Editing a nanobody against an archaeal acyltransferase

This site on an acyltransferase from a Candidatus Woesearchaeota archaeon mixes nonpolar side chains with charges of both signs. A binder has to cover the greasy parts while leaving each nearby charge either a partner or access to water. All structures and binding effects described here are computed, not measured in a laboratory.

Target sequence: MNKPIARKHQNVIRVFKNKIICLIARYCISNSLRIFLYRFAGVKIGKNVFIGIETFLDDQFPHLIKIEDNVVISFRAILVVHDMKKVVRPIIIRKNSYIGCSSIILPGIIVGENSFVAAGSVVTKDVLSDTVVAGVPAKFLKKMDKSIR

Starting nanobody sequence: QVQLVESGGGLVQAGDSLRLACAASGITSSIETVGWFRQAPGKEREYIARIRIGDGKTYYADSVKGRYTISRDNAKNTAYLQMNSLKPEDTANYYCAAQDIPVNSDESKYYDYWGQGTQVTVSS

Predicted complex (target, then binder):
């Protein structure tokens, strides 16, 4: 059984700082500035990553989000690592994956490498590498075309 | 990249003690947590224990609580698993693993780096 991460012992000043930083990152126009600000807030972000405008990365536990190299997250996506049951579980987006616009990634999800999450999807289970998933809840749609990088 | 190498496995008798070591090399500053898992023949991999590198806080599976102790030597980039009062049911291939995010989780899917394993056999 996976033991959840408790919400205890939060530094109020750190959380307030992170909320301001993530707010600016969410709405700034420059992708380079957005990536810098999310890294400064604690998000682990690899090389050659794009994060679209208005994408929400969990601002209470940003250090539990890992985005690997060559990932593209389109605009208005939602990545949350906590829920109302006091469960805090990480999100890992493996290299070369695409997260479509307006999609939602729930706590504890690993999106496998070279995978594609279609726009508007709600991802409730891990996404296998080299697959395309879509829908609410997201389901396997097809294997990934090797021509996409 | 981080490489992990286990050592210290072997054949022991029930009631004996054994100390496993997990030596880390590569970009070791990225390691947040080191954990130990084991896998007996025909069984799924089982979480044993983990230690957070930054503060040294330890966590144990109920199956080994009180008998196993995990520790670290940050200067040597090495974690240790002291196994006492060993039983035949502790026979397994033991793996060390590492996380590079600060996750308080015993799930193997959150461990990105794995050693090759070291065999521990406990005879009755």
């Amino acid at each position: 059984m996976n033991k959840p991460i408790a919400r205890k012992h939060q530094n109020v000043i750190r959380v307030f700082k992170n909320k301001i930083i993530c707010l600016i990152a969410r709405y700034c126009i420059s992708n380079s500035l957005r990536i810098f600000l999310y890294r400064f807030a604690g998000v682990k972000i690899g090389k050659n990553v794009f994060i679209g405008i208005e994408t929400f990365l969990d601002d209470q536990f940003p250090h539990l989000i890992k985005i690997e190299d060559n990932v593209v997250i389109s605009f208005r996506a939602i990545l949350v690592v906590h829920d109302m049951k006091k469960v805090v579980r990480p999100i890992i987006i493996r290299k070369n994956s695409y997260i479509g616009c307006s999609s939602i990634i729930l706590p504890g999800i690993i999106v496998g490498e070279n995978s594609f999450v279609a726009a508007g999807s709600v991802v409730t289970k891990d996404v296998l590498s080299d697959t395309v998933v879509a829908g609410v809840p997201a389901k396997f749609l097809k294997k990934m075309d090797k021509s996409i990088r | 990249q981080v490489q992990l190498v286990e050592s210290g496995g072997g054949l022991v008798q029930a009631g004996d003690s054994l100390r496993l070591a997990c030596a880390a090399s590569g970009i070791t500053s990225s390691i947040e947590t080191v954990g130990w898992f084991r896998q007996a023949p025909g069984k799924e991999r089982e979480y044993i224990a983990r230690i957070r590198i930054g503060d040294g806080k330890t966590y144990y599976a109920d199956s080994v609580k009180g008998r196993y102790t995990i520790s670290r030597d940050n200067a040597k980039n090495t974690a240790y698993l002291q196994m006492n009062s060993l039983k035949p049911e502790d026979t397994a291939n033991y793996y060390c693993a590492a996380q590079d995010i600060p996750v308080n989780s015993d799930e193997s899917k959150y461990y990105d780096y794995w050693g090759q394993g070291t065999q521990v056999t406990v005879s009755s």

Numbering runs sequentially along each chain, without an antibody scheme. The starting nanobody meets the target through CDR3, its third binding loop. Each design is compared with the template, the best binder so far, which is initially the starting sequence. Edits always refer to binder residues.

Design 1. D100->Y + E107->Y + K109->G removes three charges from CDR3. D100 has a backbone hydrogen bond with target K44 and a salt bridge to target K66, and E107 hydrogen-bonds to target N2. K109 touches the target's I110, pairs with its D126 and hydrogen-bonds to its G108 backbone. With these edits, predicted binding gets far worse. No reliable pose emerges. Losing two salt bridges is a plausible cause, but the edits cannot be judged separately.

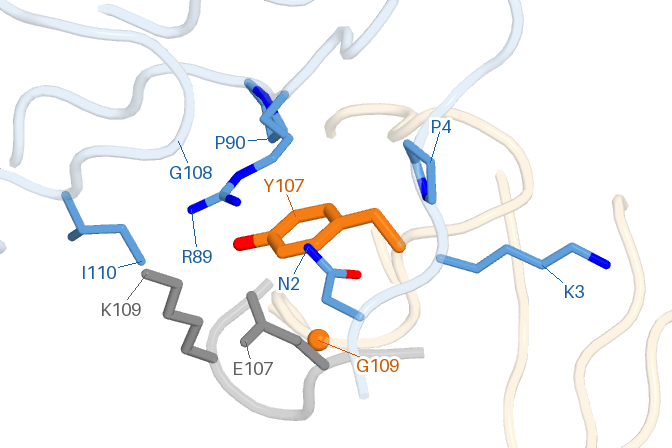
E107->Y and K109->G laid onto the template's pose near target N2, G108 and I110, with old side chains gray, new ones orange and target residues blue. The close-ups each come from a single predicted structure, whose polar contacts are dashed; the text counts only contacts that most of the models share.

Design 2. P102->T + N104->S + D106->S puts small hydroxyl side chains into CDR3. P102 rests on target H63 and L64, N104 grazes target K3, P4 and I5, and D106 lies against target N2. The interface is likely to be far worse than the template's. The binder's placement becomes uncertain, perhaps partly because threonine is more polar and less rigid than proline.

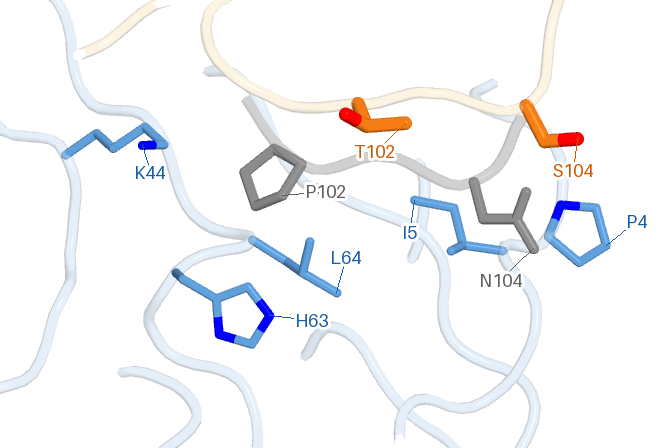
P102->T and N104->S with target P4, I5, H63 and L64.

Design 3. I101->Y + N104->H + K109->H introduces three rings. I101 sits among target K44, K66, P90 and I92, N104 is peripheral, and K109 pairs with target D126. If these edits are made, binding is likely to be much poorer. No dependable complex is modelled. Tyrosine may be too large for the isoleucine's place, and histidine, shorter than lysine and mostly neutral, is an unlikely substitute in a salt bridge.

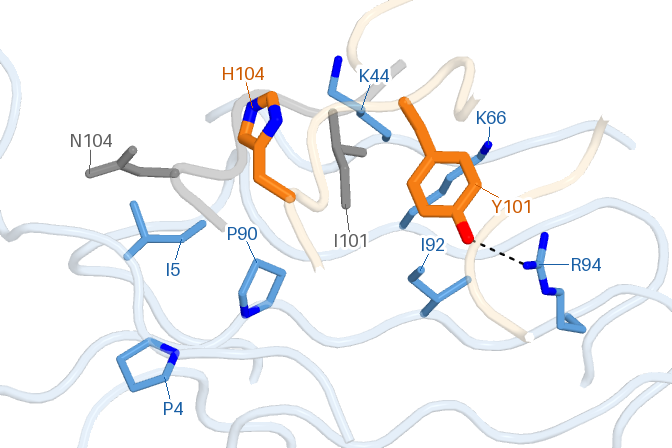
I101->Y and N104->H with target P4, K44, K66, P90 and I92.

Design 4. G54->R adds a long, positive side chain in CDR2, where the glycine has no lasting contact with the target. Edited this way, the binder is expected to bind about as strongly as before. The arginine finds no steady partner either, which probably explains the lack of effect. The template stays unchanged.

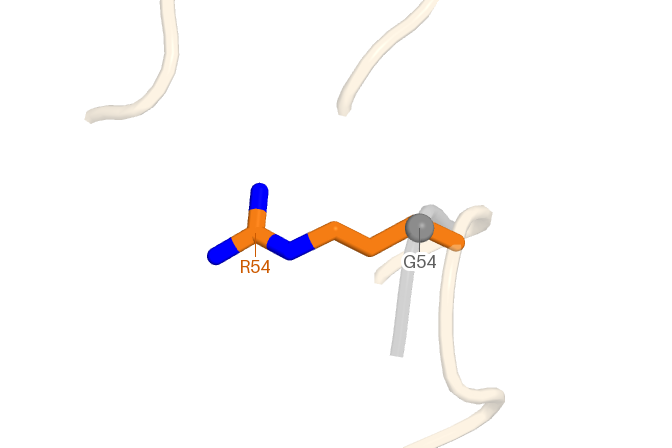
G54->R, with no target residue near enough to draw.

Design 5. P102->G + K109->D + Y110->Q alters three contact points. P102 touches target H63 and L64, and K109 pairs with target D126. Y110 lies on the target's P90 and I110 and hydrogen-bonds to its G108 backbone. Here, predicted binding falls sharply. The pose is unresolved. The edits remove two rings and bring an acid toward an acid, and any of these could contribute.

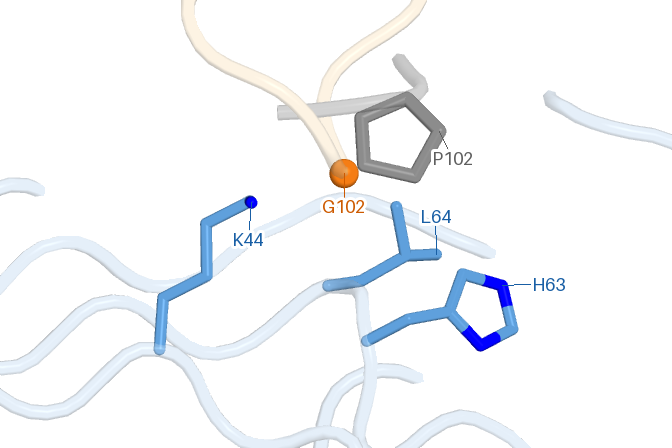
P102->G laid onto the template's pose beside target K44, H63 and L64.

Design 6. I101->L + D106->F + D112->H reshapes one nonpolar residue and removes two acids. I101 touches target K44, K66, P90 and I92, and D106 touches target N2. D112 forms salt bridges with target K66 and R94, although the acidic target E68 is also close. The modelled interface is worse than the template's. With no trustworthy pose, the cause is open: histidine cannot supply the negative charge, and leucine branches differently from isoleucine.

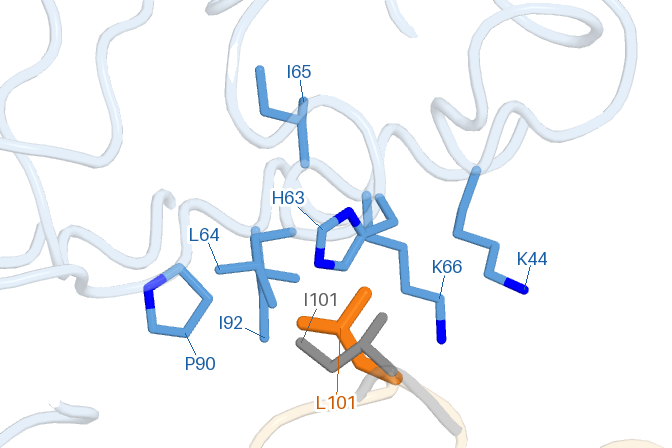
I101->L with target K44, L64, K66, P90 and I92.

Design 7. D100->Q + N104->W + K109->L neutralizes the partners of target K66 and D126 and enlarges a residue that only skims the target's N-terminal segment. With these edits in place, binding is likely to be far poorer. The binder has no clear position. Neither glutamine nor leucine can form a salt bridge, which could account for the loss whatever the tryptophan does.

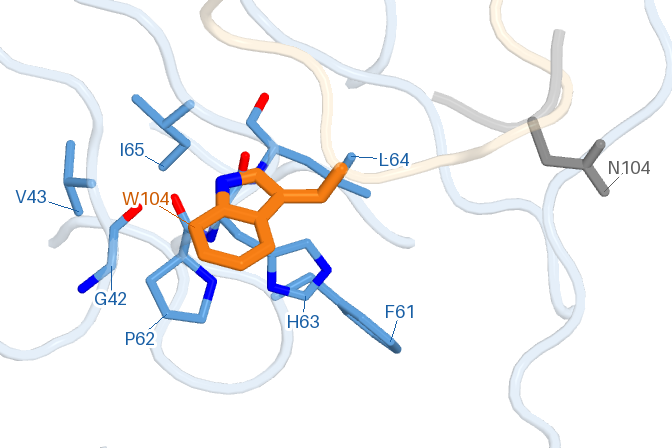
N104->W laid onto the template's pose near target F61, P62, H63 and L64.

Design 8. N104->V + E107->Q + K109->V changes the peripheral asparagine, the acid bonded to target N2 and the lysine paired with target D126. This version is expected to bind much less strongly. Its pose is uncertain. Glutamine can still hydrogen-bond, so suspicion falls more on valine at 109, which has neither lysine's reach nor its charge.

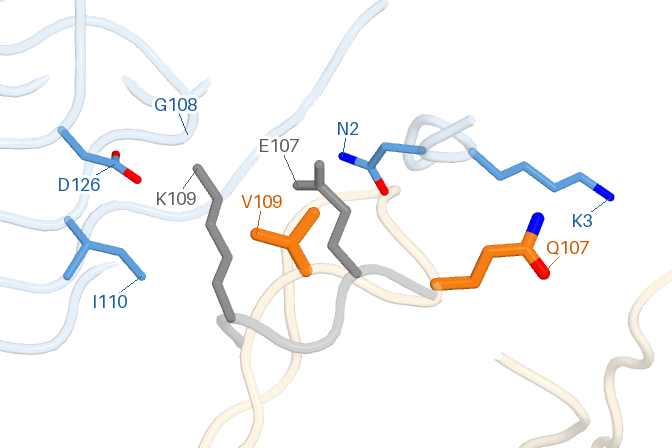
K109->V and E107->Q laid onto the template's pose near target N2, G108, I110 and D126.

Design 9. K109->N alone replaces the lysine that contacts target G108, I110 and D126. For this edit, predicted binding gets far worse. No convincing pose remains, and this time a single residue is responsible. Lysine probably suits the spot because its carbon chain lies on target I110 while its charged tip reaches D126. Asparagine is too short and neutral to do the same, and every earlier replacement here also gives up length, charge or both.

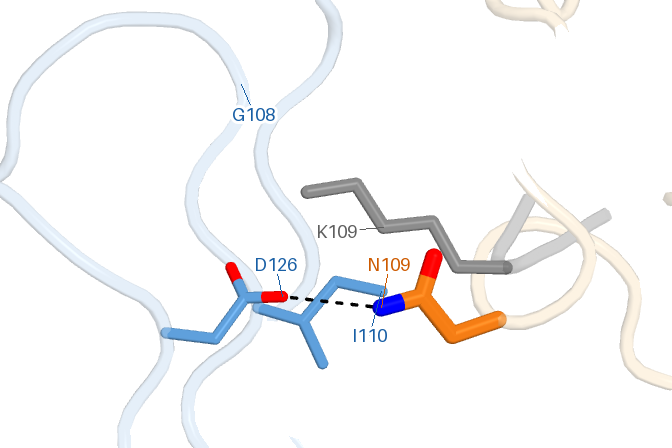
K109->N with target G108, I110 and D126.

Design 10. G54->R + P102->I + N104->Y combines a CDR2 edit with two larger CDR3 side chains. G54 has no steady contact, P102 rests on target H63 and L64, and N104 brushes target K3, P4 and I5. The interface is likely to be better than the template's, and this design becomes the template.

The pose shifts. I102 lies against target H63, Y104 covers target L64 and V88, and R54 still has no stable partner. Binder Q99 gains a hydrogen bond to target K66, I101 reaches target L64, and Y110 settles against target G108. Meanwhile, V103 leaves target P90, and K109 loses its backbone hydrogen bond to target G108. Fuller coverage of the nonpolar patch is a plausible explanation, though no edit can be credited alone.

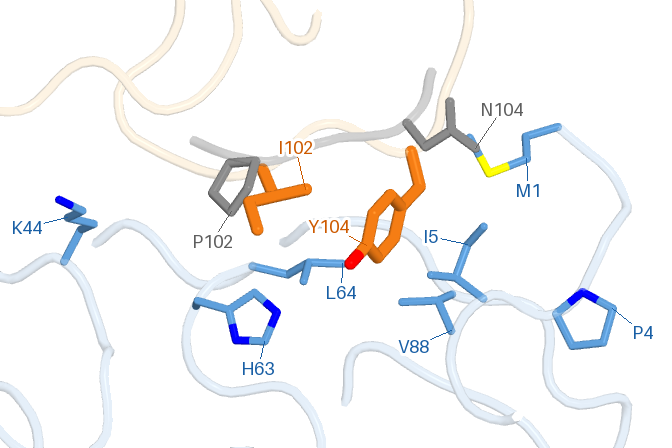
N104->Y and P102->I with target H63, L64 and V88.

Design 11. S30->Q + I101->L + Y110->N edits CDR1 and CDR3. S30 only grazes target K44. I101 now touches target K44, L64, K66, P90 and I92, while Y110 lies on target P90, G108 and I110. If these edits are made, binding is likely to be much poorer. No reliable pose is found. Asparagine lacks the tyrosine's broad surface, and leucine may fit position 101 less well.

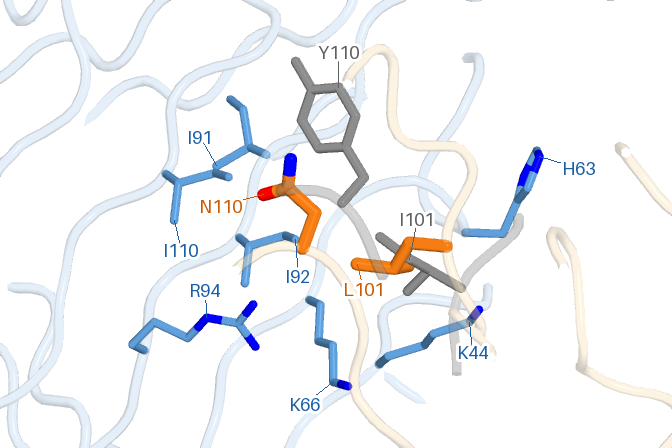
I101->L and Y110->N with target K44, K66, I92 and I110.

Design 12. S30->N + Y59->D + D112->G changes one residue in each loop. S30 skims target K44, Y59 in CDR2 has no steady contact, and D112 pairs with target K66 and R94. The edited binder is expected to bind far less strongly. N30 still only skims K44, D59 gains a salt bridge to target K3, and G112 makes no lasting contact. Binder K109 adds packing against target D126, while I101 loses target L64. The new salt bridge apparently cannot make up for the two lost at position 112.

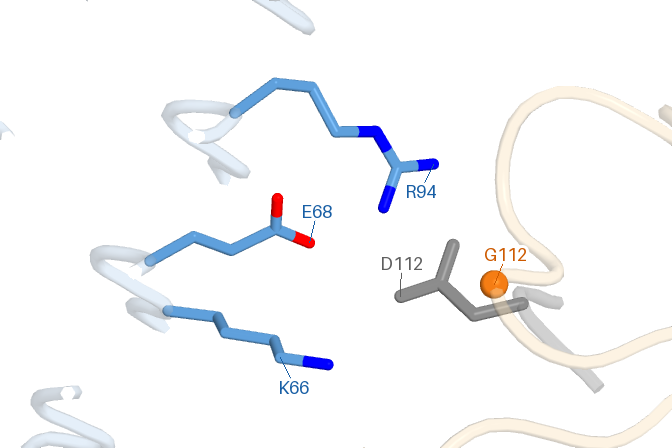
D112->G with target K66, E68 and R94.

Design 13. I102->F + K109->N + Y110->A alters three CDR3 contacts. I102 touches target H63, and Y110 covers target P90, G108 and I110. K109 pairs with target D126, despite the nearby positive charge of target R89. With this combination, predicted binding drops steeply. The pose is unresolved. K109->N is damaging alone in design 9, and alanine removes the tyrosine's ring, so little can be learned about phenylalanine.

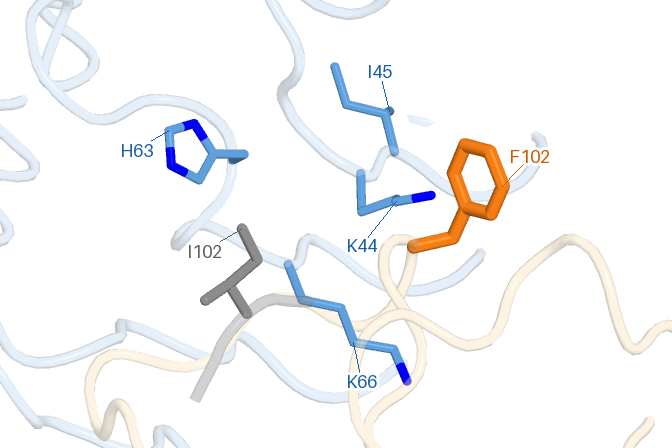
I102->F laid onto the template's pose near target K44, H63 and K66.

Design 14. K57->D reverses a charge in CDR2, where the lysine makes only glancing contact with target H9. The modelled interface is far worse than the template's. The binder has no dependable placement, and so faint a contact does not explain the loss.

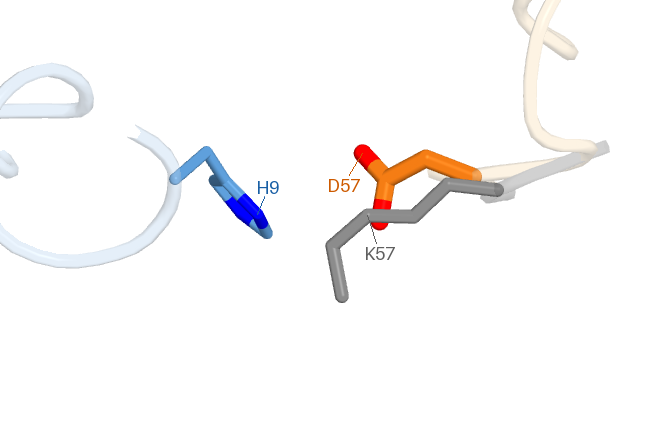
K57->D laid onto the template's pose near target H9.

Design 15. R52->S shortens a CDR2 residue that has no steady target contact. If this edit is made, binding is likely to be better, and the design becomes the template. S52 has no steady contact either. However, binder R54 now lies against target H63 and hydrogen-bonds to it, and I102 gains a backbone-to-backbone hydrogen bond with the same histidine. The benefit seems indirect: removing a bulky positive neighbor may let R54 settle.

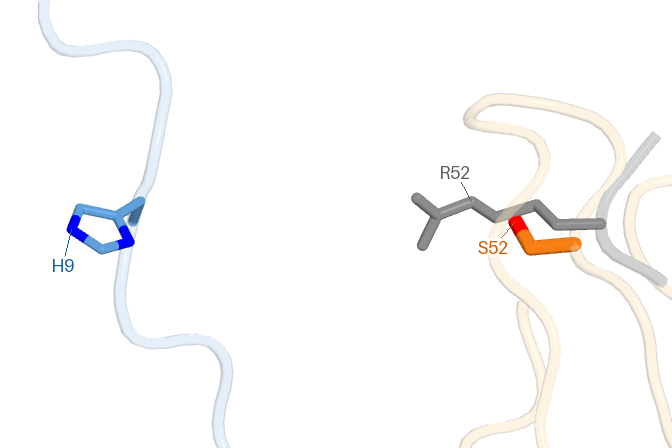
R52->S with target H9.

Design 16. K57->D + Y59->Q + D106->S changes two CDR2 residues that lack steady contacts in this template, and a CDR3 acid that just brushes target N2. This binder is expected to bind more strongly, and all three edits are kept. None of the new residues has a lasting target contact, so contacts do not explain the gain. K57->D, damaging in design 14, is accommodated here, suggesting that its effect depends on the accompanying residues.

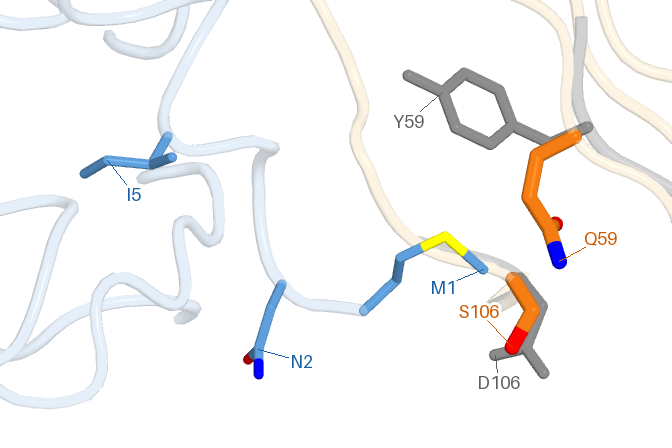
D106->S and Y59->Q with target M1, N2 and I5.

Design 16 is the best overall, with a confidently modelled interface and predicted binding far better than the start's. It carries R52->S + G54->R + K57->D + Y59->Q + P102->I + N104->Y + D106->S.

Final nanobody sequence: QVQLVESGGGLVQAGDSLRLACAASGITSSIETVGWFRQAPGKEREYIARISIRDGDTQYADSVKGRYTISRDNAKNTAYLQMNSLKPEDTANYYCAAQDIIVYSSESKYYDYWGQGTQVTVSS

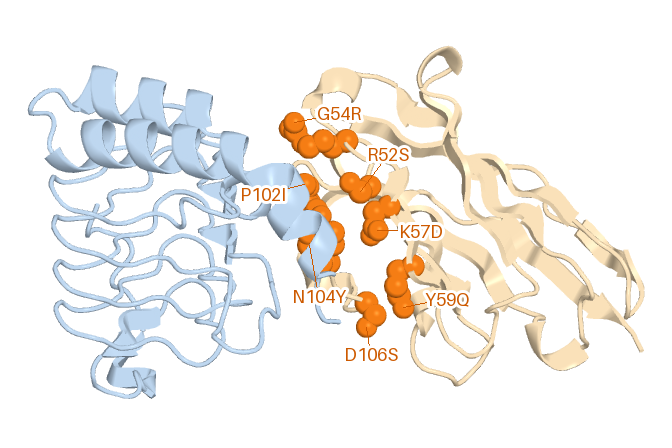
The final complex, with the target pale blue, the binder pale orange and side chains that differ from the start as orange spheres.

The predictions favor a CDR3 that covers the target's nonpolar surface and pairs with the surrounding charges. Isoleucines at binder positions 101 and 102 and tyrosine at 104 together cover target H63, L64, V88 and I92, while binder Y110 lies on target P90, G108 and I110. Position 109 needs a long, positive side chain for target D126. Acids suit position 100, facing target K66, and position 112, facing K66 and R94, with binder Q99 adding a hydrogen bond to K66. In CDR2, a small residue at 52 accompanies an arginine at 54 that reaches target H63.

The predictions argue most directly against shortening and neutralizing K109. They also disfavor replacing D100, I101, Y110 or D112, and putting glycine or threonine at 102, although that evidence comes only from combined edits. Positions with little target contact can still change predicted binding, so edits there are best judged in the exact sequence that will carry them.